# Designing a minibinder against a Halomonas DUF4142 protein

The target is a DUF4142 domain-containing protein from Halomonas, possibly just one domain of it.

Target sequence: MSLVAGAALASYDREAVQATLRALHQHQAELSALAEERLERDAVVELANTLERDHAVLDAWLVETDVDTPAADSHPPLGDRDAYVALQEREGDAFETAYLAYQENLLRAAIDYLERQRPEAVEELTEFDNHLRVTRESLRKNLALVESLR

Starting binder: DEERALRRFRRNVRRFRRIYRRLERLLDERRRRGGGDDDEEIERLLDELWYALVDIFEAYRRARRFSPRYRRAFLQVYRRFQRRFREAFREYYR

Co-folded model of the target and the binder:
Amino acid sequence: MSLVAGAALASYDREAVQATLRALHQHQAELSALAEERLERDAVVELANTLERDHAVLDAWLVETDVDTPAADSHPPLGDRDAYVALQEREGDAFETAYLAYQENLLRAAIDYLERQRPEAVEELTEFDNHLRVTRESLRKNLALVESLR
Amino acid sequence: DEERALRRFRRNVRRFRRIYRRLERLLDERRRRGGGDDDEEIERLLDELWYALVDIFEAYRRARRFSPRYRRAFLQVYRRFQRRFREAFREYYR
Repeated sequence: MSLVAGAALASYDREAVQATLRALHQHQAELSALAEERLERDAVVELANTLERDHAVLDAWLVETDVDTPAADSHPPLGDRDAYVALQEREGDAFETAYLAYQENLLRAAIDYLERQRPEAVEELTEFDNHLRVTRESLRKNLALVESLR
Repeated sequence: DEERALRRFRRNVRRFRRIYRRLERLLDERRRRGGGDDDEEIERLLDELWYALVDIFEAYRRARRFSPRYRRAFLQVYRRFQRRFREAFREYYR
């Protein structure tokens, strides 16, 4: 509960968070395309498909609630650009190892980012707050899957 | 293929409905008697409901060669179920 109630309270910039999440979901589609081309082990291919699917559904929900907020310009969003560039140059077993490490770091960064966006105590949670809760849980499950295959 | 995607869509629509009916009963009881007793089950059902919705959306996405009429109809089903998920989620976590 916030004791400074009486004014509109936002503990985060909704548009900035939505733009960042949209960029993240689009980046997962990019990673899925690269992974489809290069991954060989069925379990890791299935992981890549799961990540892309989960992020596509979350992105569709974001677009439905605010169709006009574009993805952020950051590429990769929340990720390590040098690691992403290096990942694109790898193949075979080296690609798989780098891919799993990249995903783990990306998902950890995304979860950490969203933990910083938690609302302070307010009288009523918004639809966007609920979206963030579902997103955090989905990202945690994605991370657990990645960790299980490293 | 398109036929497989349609079967998956229908299967997951039925799954969503089953989960949603059980969830609604528990939420109704929670309203009438107060919360607490079934909260763990409600949370589990919300999680299952979300992934049924994810699977419905994926089946819709893969049904790329449906006629525009069928694609619109399936998209409307998805949107209705998404709204039901959001309403149930909001009621529990409000």

All structures and binding effects here are model predictions, and experiments might show something different.

## The faces of binder helices 2 and 3

What happens with arginine in place of Trp50, phenylalanine in place of Tyr51 and histidine in place of Phe89? Predicted affinity decreases sharply, and no reliable complex emerges. In the parent, Trp50 rests against the target's Val57, Leu58, Trp61 and Val134, Tyr51 against its Lys141, and Phe89 against its Asn130, Arg133 and Val134. A charge in Trp50's greasy site is a plausible cause, but this trial cannot separate the mutations.

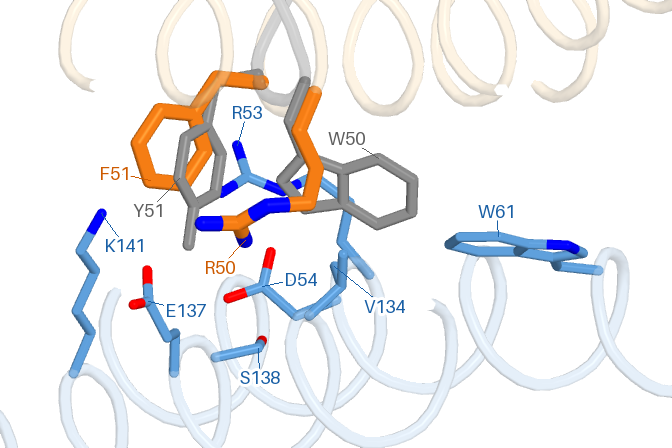
Arginine at 50 and phenylalanine at 51, overlaid on the parent's pose near target Trp61, Val134 and Lys141, with old side chains gray, new ones orange and target residues blue. Only one of the repeated predictions is pictured each time, with dashes for its possible hydrogen bonds; the text counts only contacts that most of the models share.

How about phenylalanine in place of Asp55, methionine in place of Glu58 and aspartate in place of Phe85? The calculation strongly disfavors the set and finds no convincing placement. The mutations remove Asp55's salt bridge to target Arg53, alter its neighbor Glu58, and put a charge where Phe85 meets target Trp61 and Val134. Any of these could contribute.

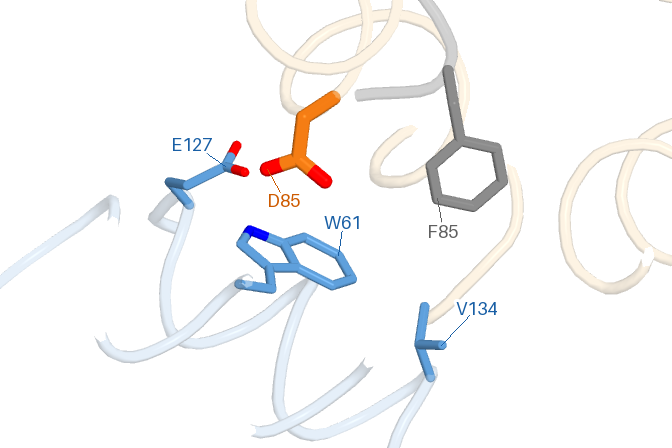
Aspartate at 85, overlaid on the parent's pose near target Trp61, Glu127 and Val134.

Does tyrosine in place of Phe57 matter by itself? It is predicted to be very damaging, leaving the binding position uncertain. Phe57 lies against target Val57 and Ala60, a nonpolar patch that might not suit a hydroxyl in this parent, though no dependable structure shows why.

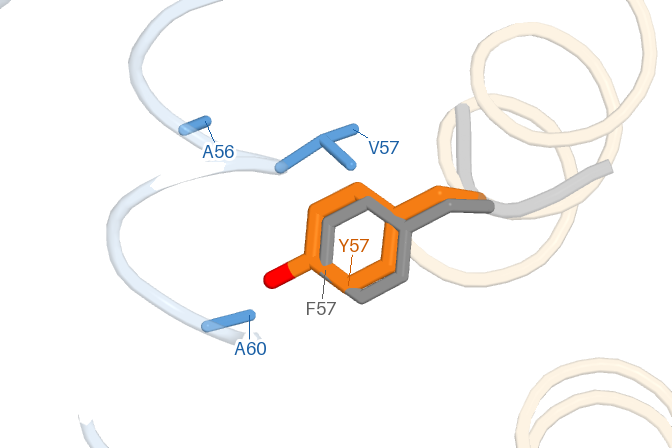
Tyrosine in place of Phe57, beside target Ala56, Val57 and Ala60.

## Helix 3 and the target's Glu127

What does asparagine in place of Arg90 do? This variant is predicted to bind worse. The salt bridge to target Glu127 gives way to packing against Glu127 and Asn130, with a hydrogen bond to the latter. Binder Gln82 also loses its hydrogen bond to target Glu64. It is unclear which change matters.

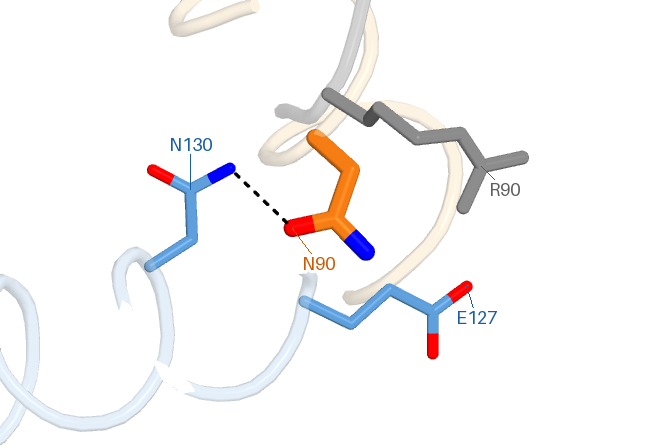
Asparagine in place of Arg90, with target Glu127 and Asn130.

And glutamate in place of Arg86? Predicted affinity decreases. The glutamate still touches target Trp61 and gains a hydrogen bond to target Asn130, but it faces the negative Glu127, formerly Arg86's salt-bridge partner. Binder Arg90 loses its bridge to Glu127 too. Repulsion between the acids is a likely cause.

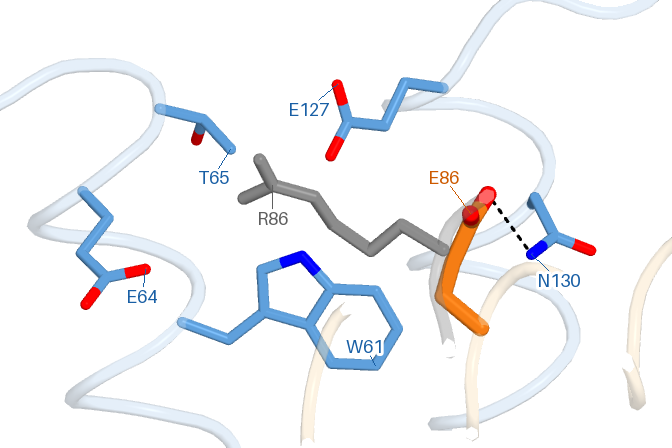
Glutamate in place of Arg86, near target Trp61, Glu127 and Asn130.

What about alanine in place of Arg90? It is predicted to be tolerated, with little change, and the starting design remains the parent. Alanine only grazes target Asn130 and cannot bridge to Glu127. Elsewhere, binder Trp50 gains a hydrogen bond to target Asp54 while Asp55 loses its bridge to target Arg53. Arg90's salt bridge thus seems dispensable, so its loss alone hardly explains the asparagine result.

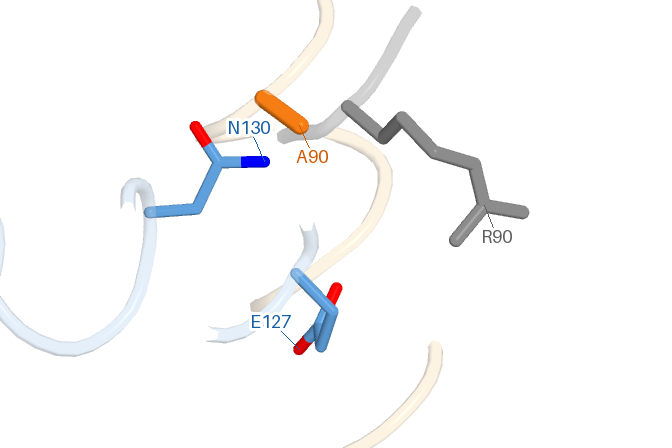
Alanine in place of Arg90, with target Glu127 and Asn130.

## The middle of the interface

What comes of combining leucine in place of Val54, tyrosine in place of Phe57 and asparagine in place of Arg90? The combination is predicted to boost binding and becomes the parent. Leu54 keeps valine's partners, target Arg53 and Val57, with a larger nonpolar side chain. Tyr57 lies against target Ala56 and Val57, leaving Ala60, and Asn90 hydrogen-bonds to both target Glu127 and Asn130. Binder Tyr51 gains a hydrogen bond to target Lys141, while Asp47 loses its salt bridge there.

The tyrosine and asparagine were each disfavored alone, so context matters. Leucine may adjust the fit so that they work, but it is never tried alone and cannot take sole credit.

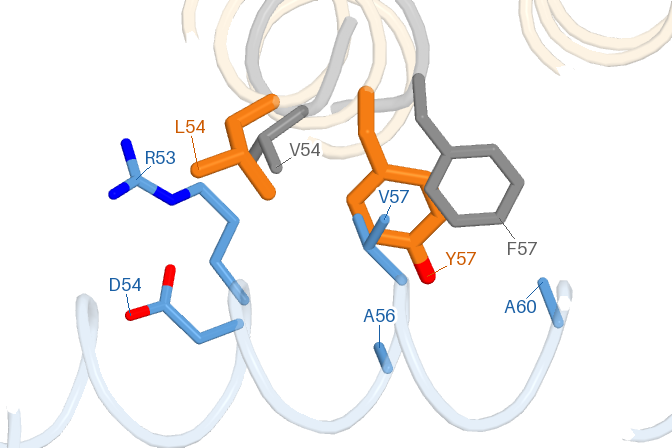
Leucine at 54 and tyrosine at 57, against target Arg53, Ala56, Val57 and Ala60.

How does methionine in place of Phe85 fare? It is predicted to bind much worse than the new parent. Methionine still touches target Trp61, but binder Phe89 loses contact with target Asn130, and Asn90 loses its hydrogen bond to Glu127. A rigid, flat ring may seat helix 3 against the tryptophan better than a flexible chain does.

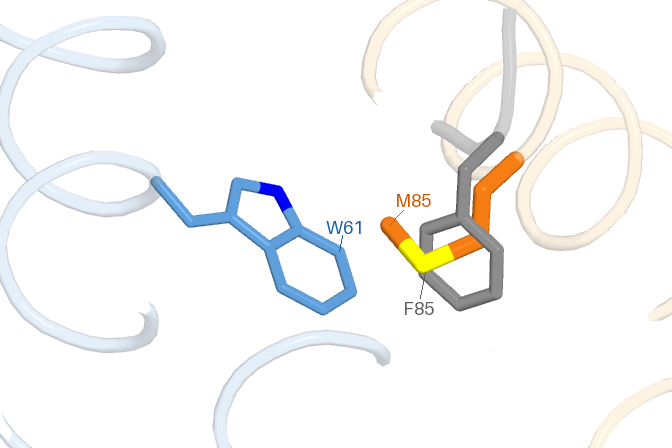
Methionine in place of Phe85, beside target Trp61.

What if the binder has threonine in place of Tyr57, histidine in place of Phe85 and glutamine in place of Asn90? Predicted affinity decreases steeply, with no trustworthy binding arrangement. Threonine offers less surface to target Ala56 and Val57, histidine brings polarity to target Trp61, and glutamine lengthens the side chain that bonds to Glu127 and Asn130. Their separate effects are unknown.

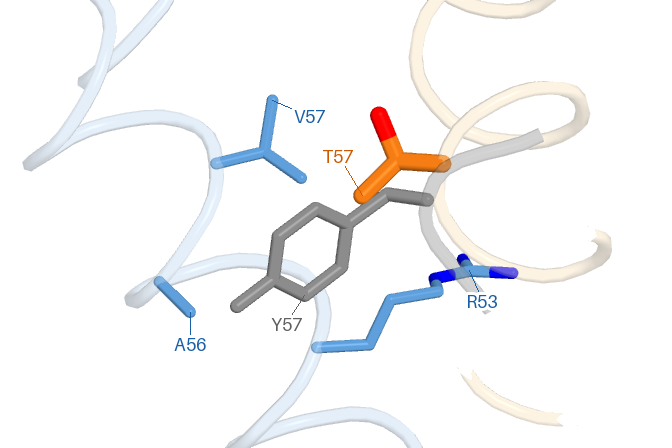
Threonine in place of Tyr57, near target Arg53, Ala56 and Val57.

What follows from proline in place of Leu54, asparagine in place of Arg86 and phenylalanine in place of Tyr93? The set is predicted to diminish binding greatly, and the complex is poorly defined. Proline could disrupt helix 2 where it meets target Arg53 and Val57, and asparagine cannot keep Arg86's salt bridge to target Glu127. Phenylalanine retains the ring that touches target Arg133. The loss cannot be assigned to any one mutation.

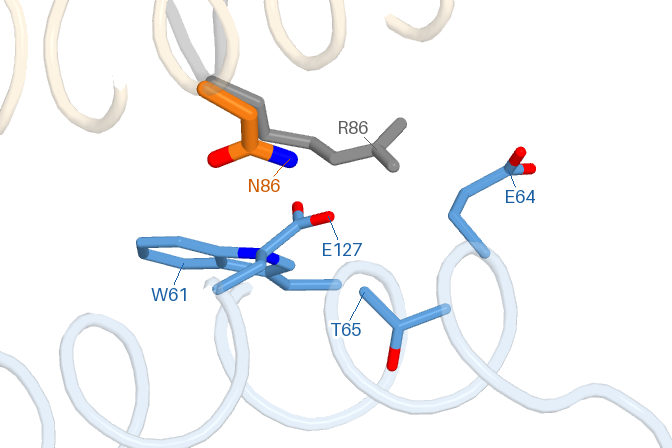
Asparagine at 86, overlaid on the parent's pose near target Trp61, Glu64 and Glu127.

## Loops and flanks

Does serine in place of Gly35 make a difference? Predicted affinity is essentially unchanged, and the parent stays. Neither residue makes lasting contact with the target from this binder loop. A salt bridge appears between binder Arg79 and target Glu64, without evident benefit.

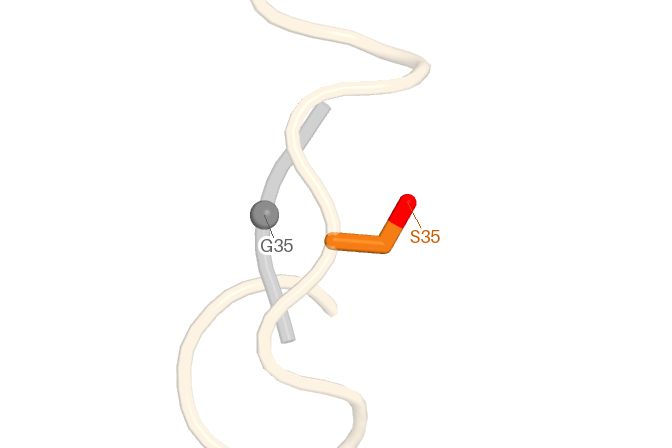
Serine in place of Gly35, with no target residue near enough to draw.

What is the effect of methionine in place of Arg61? The mutation is predicted to be advantageous, and this design takes over as the parent. Arginine formed a salt bridge with target Glu52 and a hydrogen bond to the backbone of target Asn49, but it also lay against the positive Arg53. Methionine packs along Glu52 and Arg53 without a charge. Binder Arg64 now bridges to Glu52, and binder Glu58 to Arg53, although Glu58 also nears the acidic target Glu46. The gain may come from keeping the packing while removing a positive charge beside Arg53.

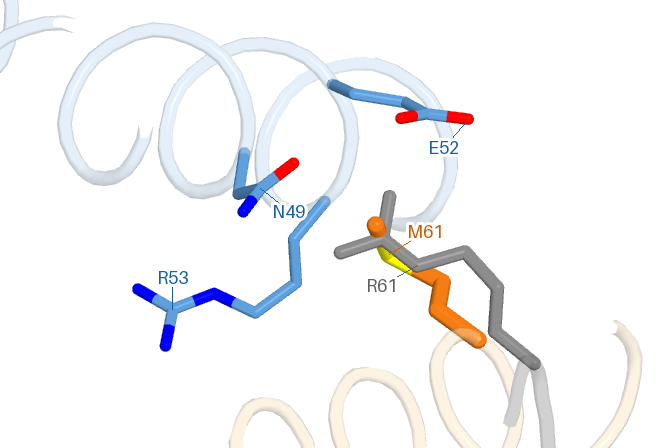
Methionine in place of Arg61, with target Asn49, Glu52 and Arg53.

How does leucine in place of Tyr93 compare? The calculation disfavors it. Leucine touches target Val4, Asn130 and Arg133, but the backbone hydrogen bond to Asn130 disappears, and binder Phe89 loses contact with Arg133. An aromatic ring may lie better along that arginine and hold the binder's tail in position.

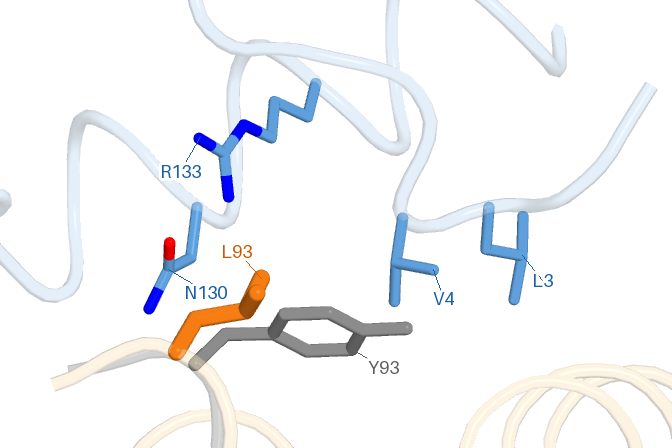
Leucine in place of Tyr93, near target Val4, Asn130 and Arg133.

What results from phenylalanine in place of Leu54, glutamate in place of Gln82 and tryptophan in place of Arg94? The variant is predicted to bind far worse, and it docks differently. Phe54 moves to target Val57, Leu58, Trp61 and Val134, the patch Trp50 occupies in the parent. Glu82 bridges to target Arg133 but approaches the acidic Glu137, while Trp94 lacks Arg94's contact with target Glu124. These contacts reflect a displaced binder and do not identify the mutation responsible.

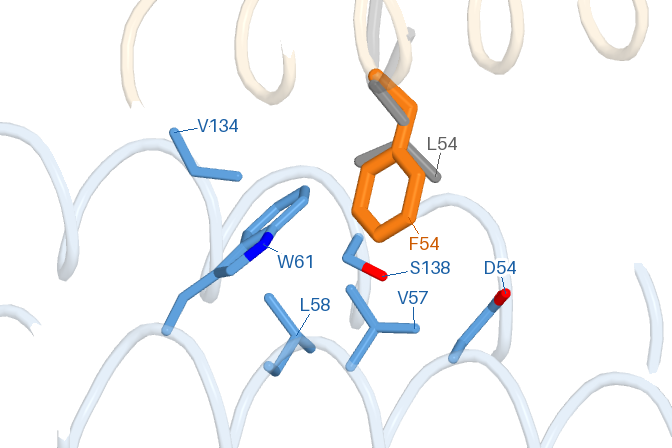
Phenylalanine in place of Leu54, with the parent overlaid on the new pose near target Val57, Leu58, Trp61 and Val134.

What changes with serine in place of Glu58? It is predicted to be tolerated, about level with the parent, which is kept. Serine trades the salt bridge to target Arg53 for a hydrogen bond and removes the negative charge near target Glu46, effects that may cancel. Binder Arg94 also lets go of target Glu124.

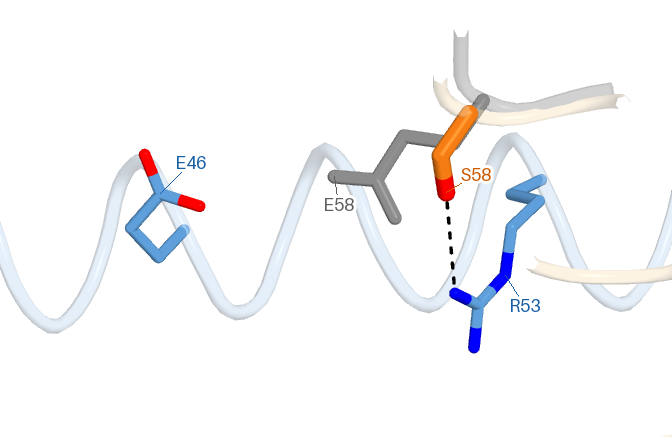
Serine in place of Glu58, with target Glu46 and Arg53.

What does asparagine in place of Arg94 bring? It is predicted to diminish binding. Asparagine leaves target Glu124 and hydrogen-bonds to target Asn130, while binder Tyr93 loses its backbone bond to that same residue. Since the previous trial lost the Glu124 contact at no clear cost, the displaced backbone bond is the likelier explanation.

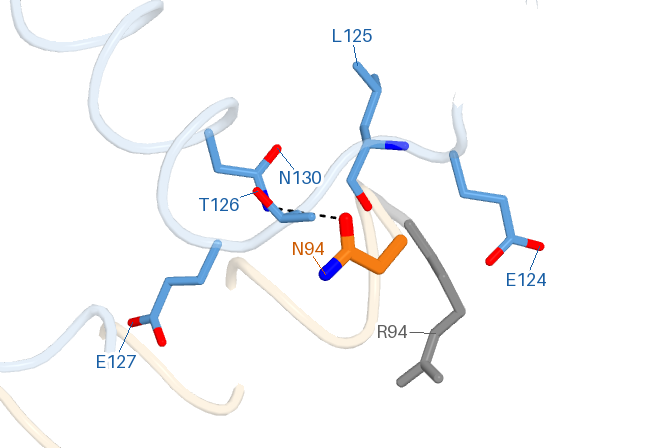
Asparagine in place of Arg94, near target Glu124, Glu127 and Asn130.

## What the predictions favor

The best design carries Leu54, Tyr57, Met61 and Asn90. It is predicted to bind far better than the start, with a confidently modelled interface.

Final binder: DEERALRRFRRNVRRFRRIYRRLERLLDERRRRGGGDDDEEIERLLDELWYALLDIYEAYMRARRFSPRYRRAFLQVYRRFQRRFREAFNEYYR

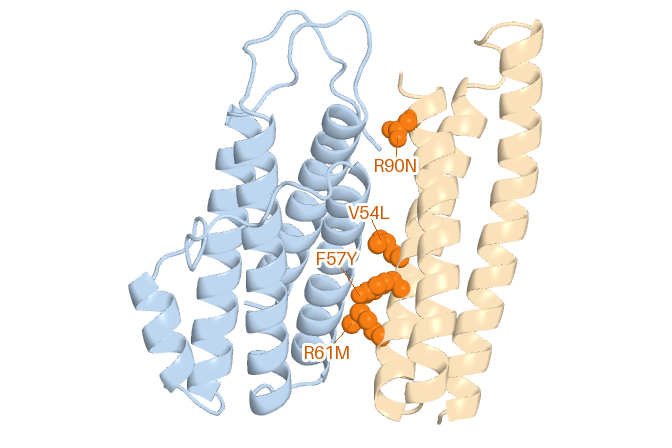
The final complex, with the target pale blue, the binder pale orange and side chains that differ from the start as orange spheres.

The predictions favor large nonpolar side chains over the target's Val57, Leu58, Trp61 and Val134. Binder Trp50, Phe85 and Phe89 cover this region, although only Phe85 is tested alone. Next to it, Leu54 and Tyr57 lie over target Arg53, Ala56 and Val57, and are favored as a set with Asn90. Uncharged methionine at binder position 61 suits target Glu52 and Arg53.

Around the target's Glu127, Asn130 and Arg133, the calculations prefer the binder's positive Arg86, the hydrogen-bonding Asn90 in its final context, and a tail with aromatic Tyr93 and Arg94 that keeps the backbone bond to Asn130. Binder positions 35 and 58 both accept serine.

The predictions argue against an acid at binder position 86, methionine at 85, leucine at 93 and asparagine at 94. Charges in the nonpolar center and proline in helix 2 also look risky, though they appear only alongside other mutations.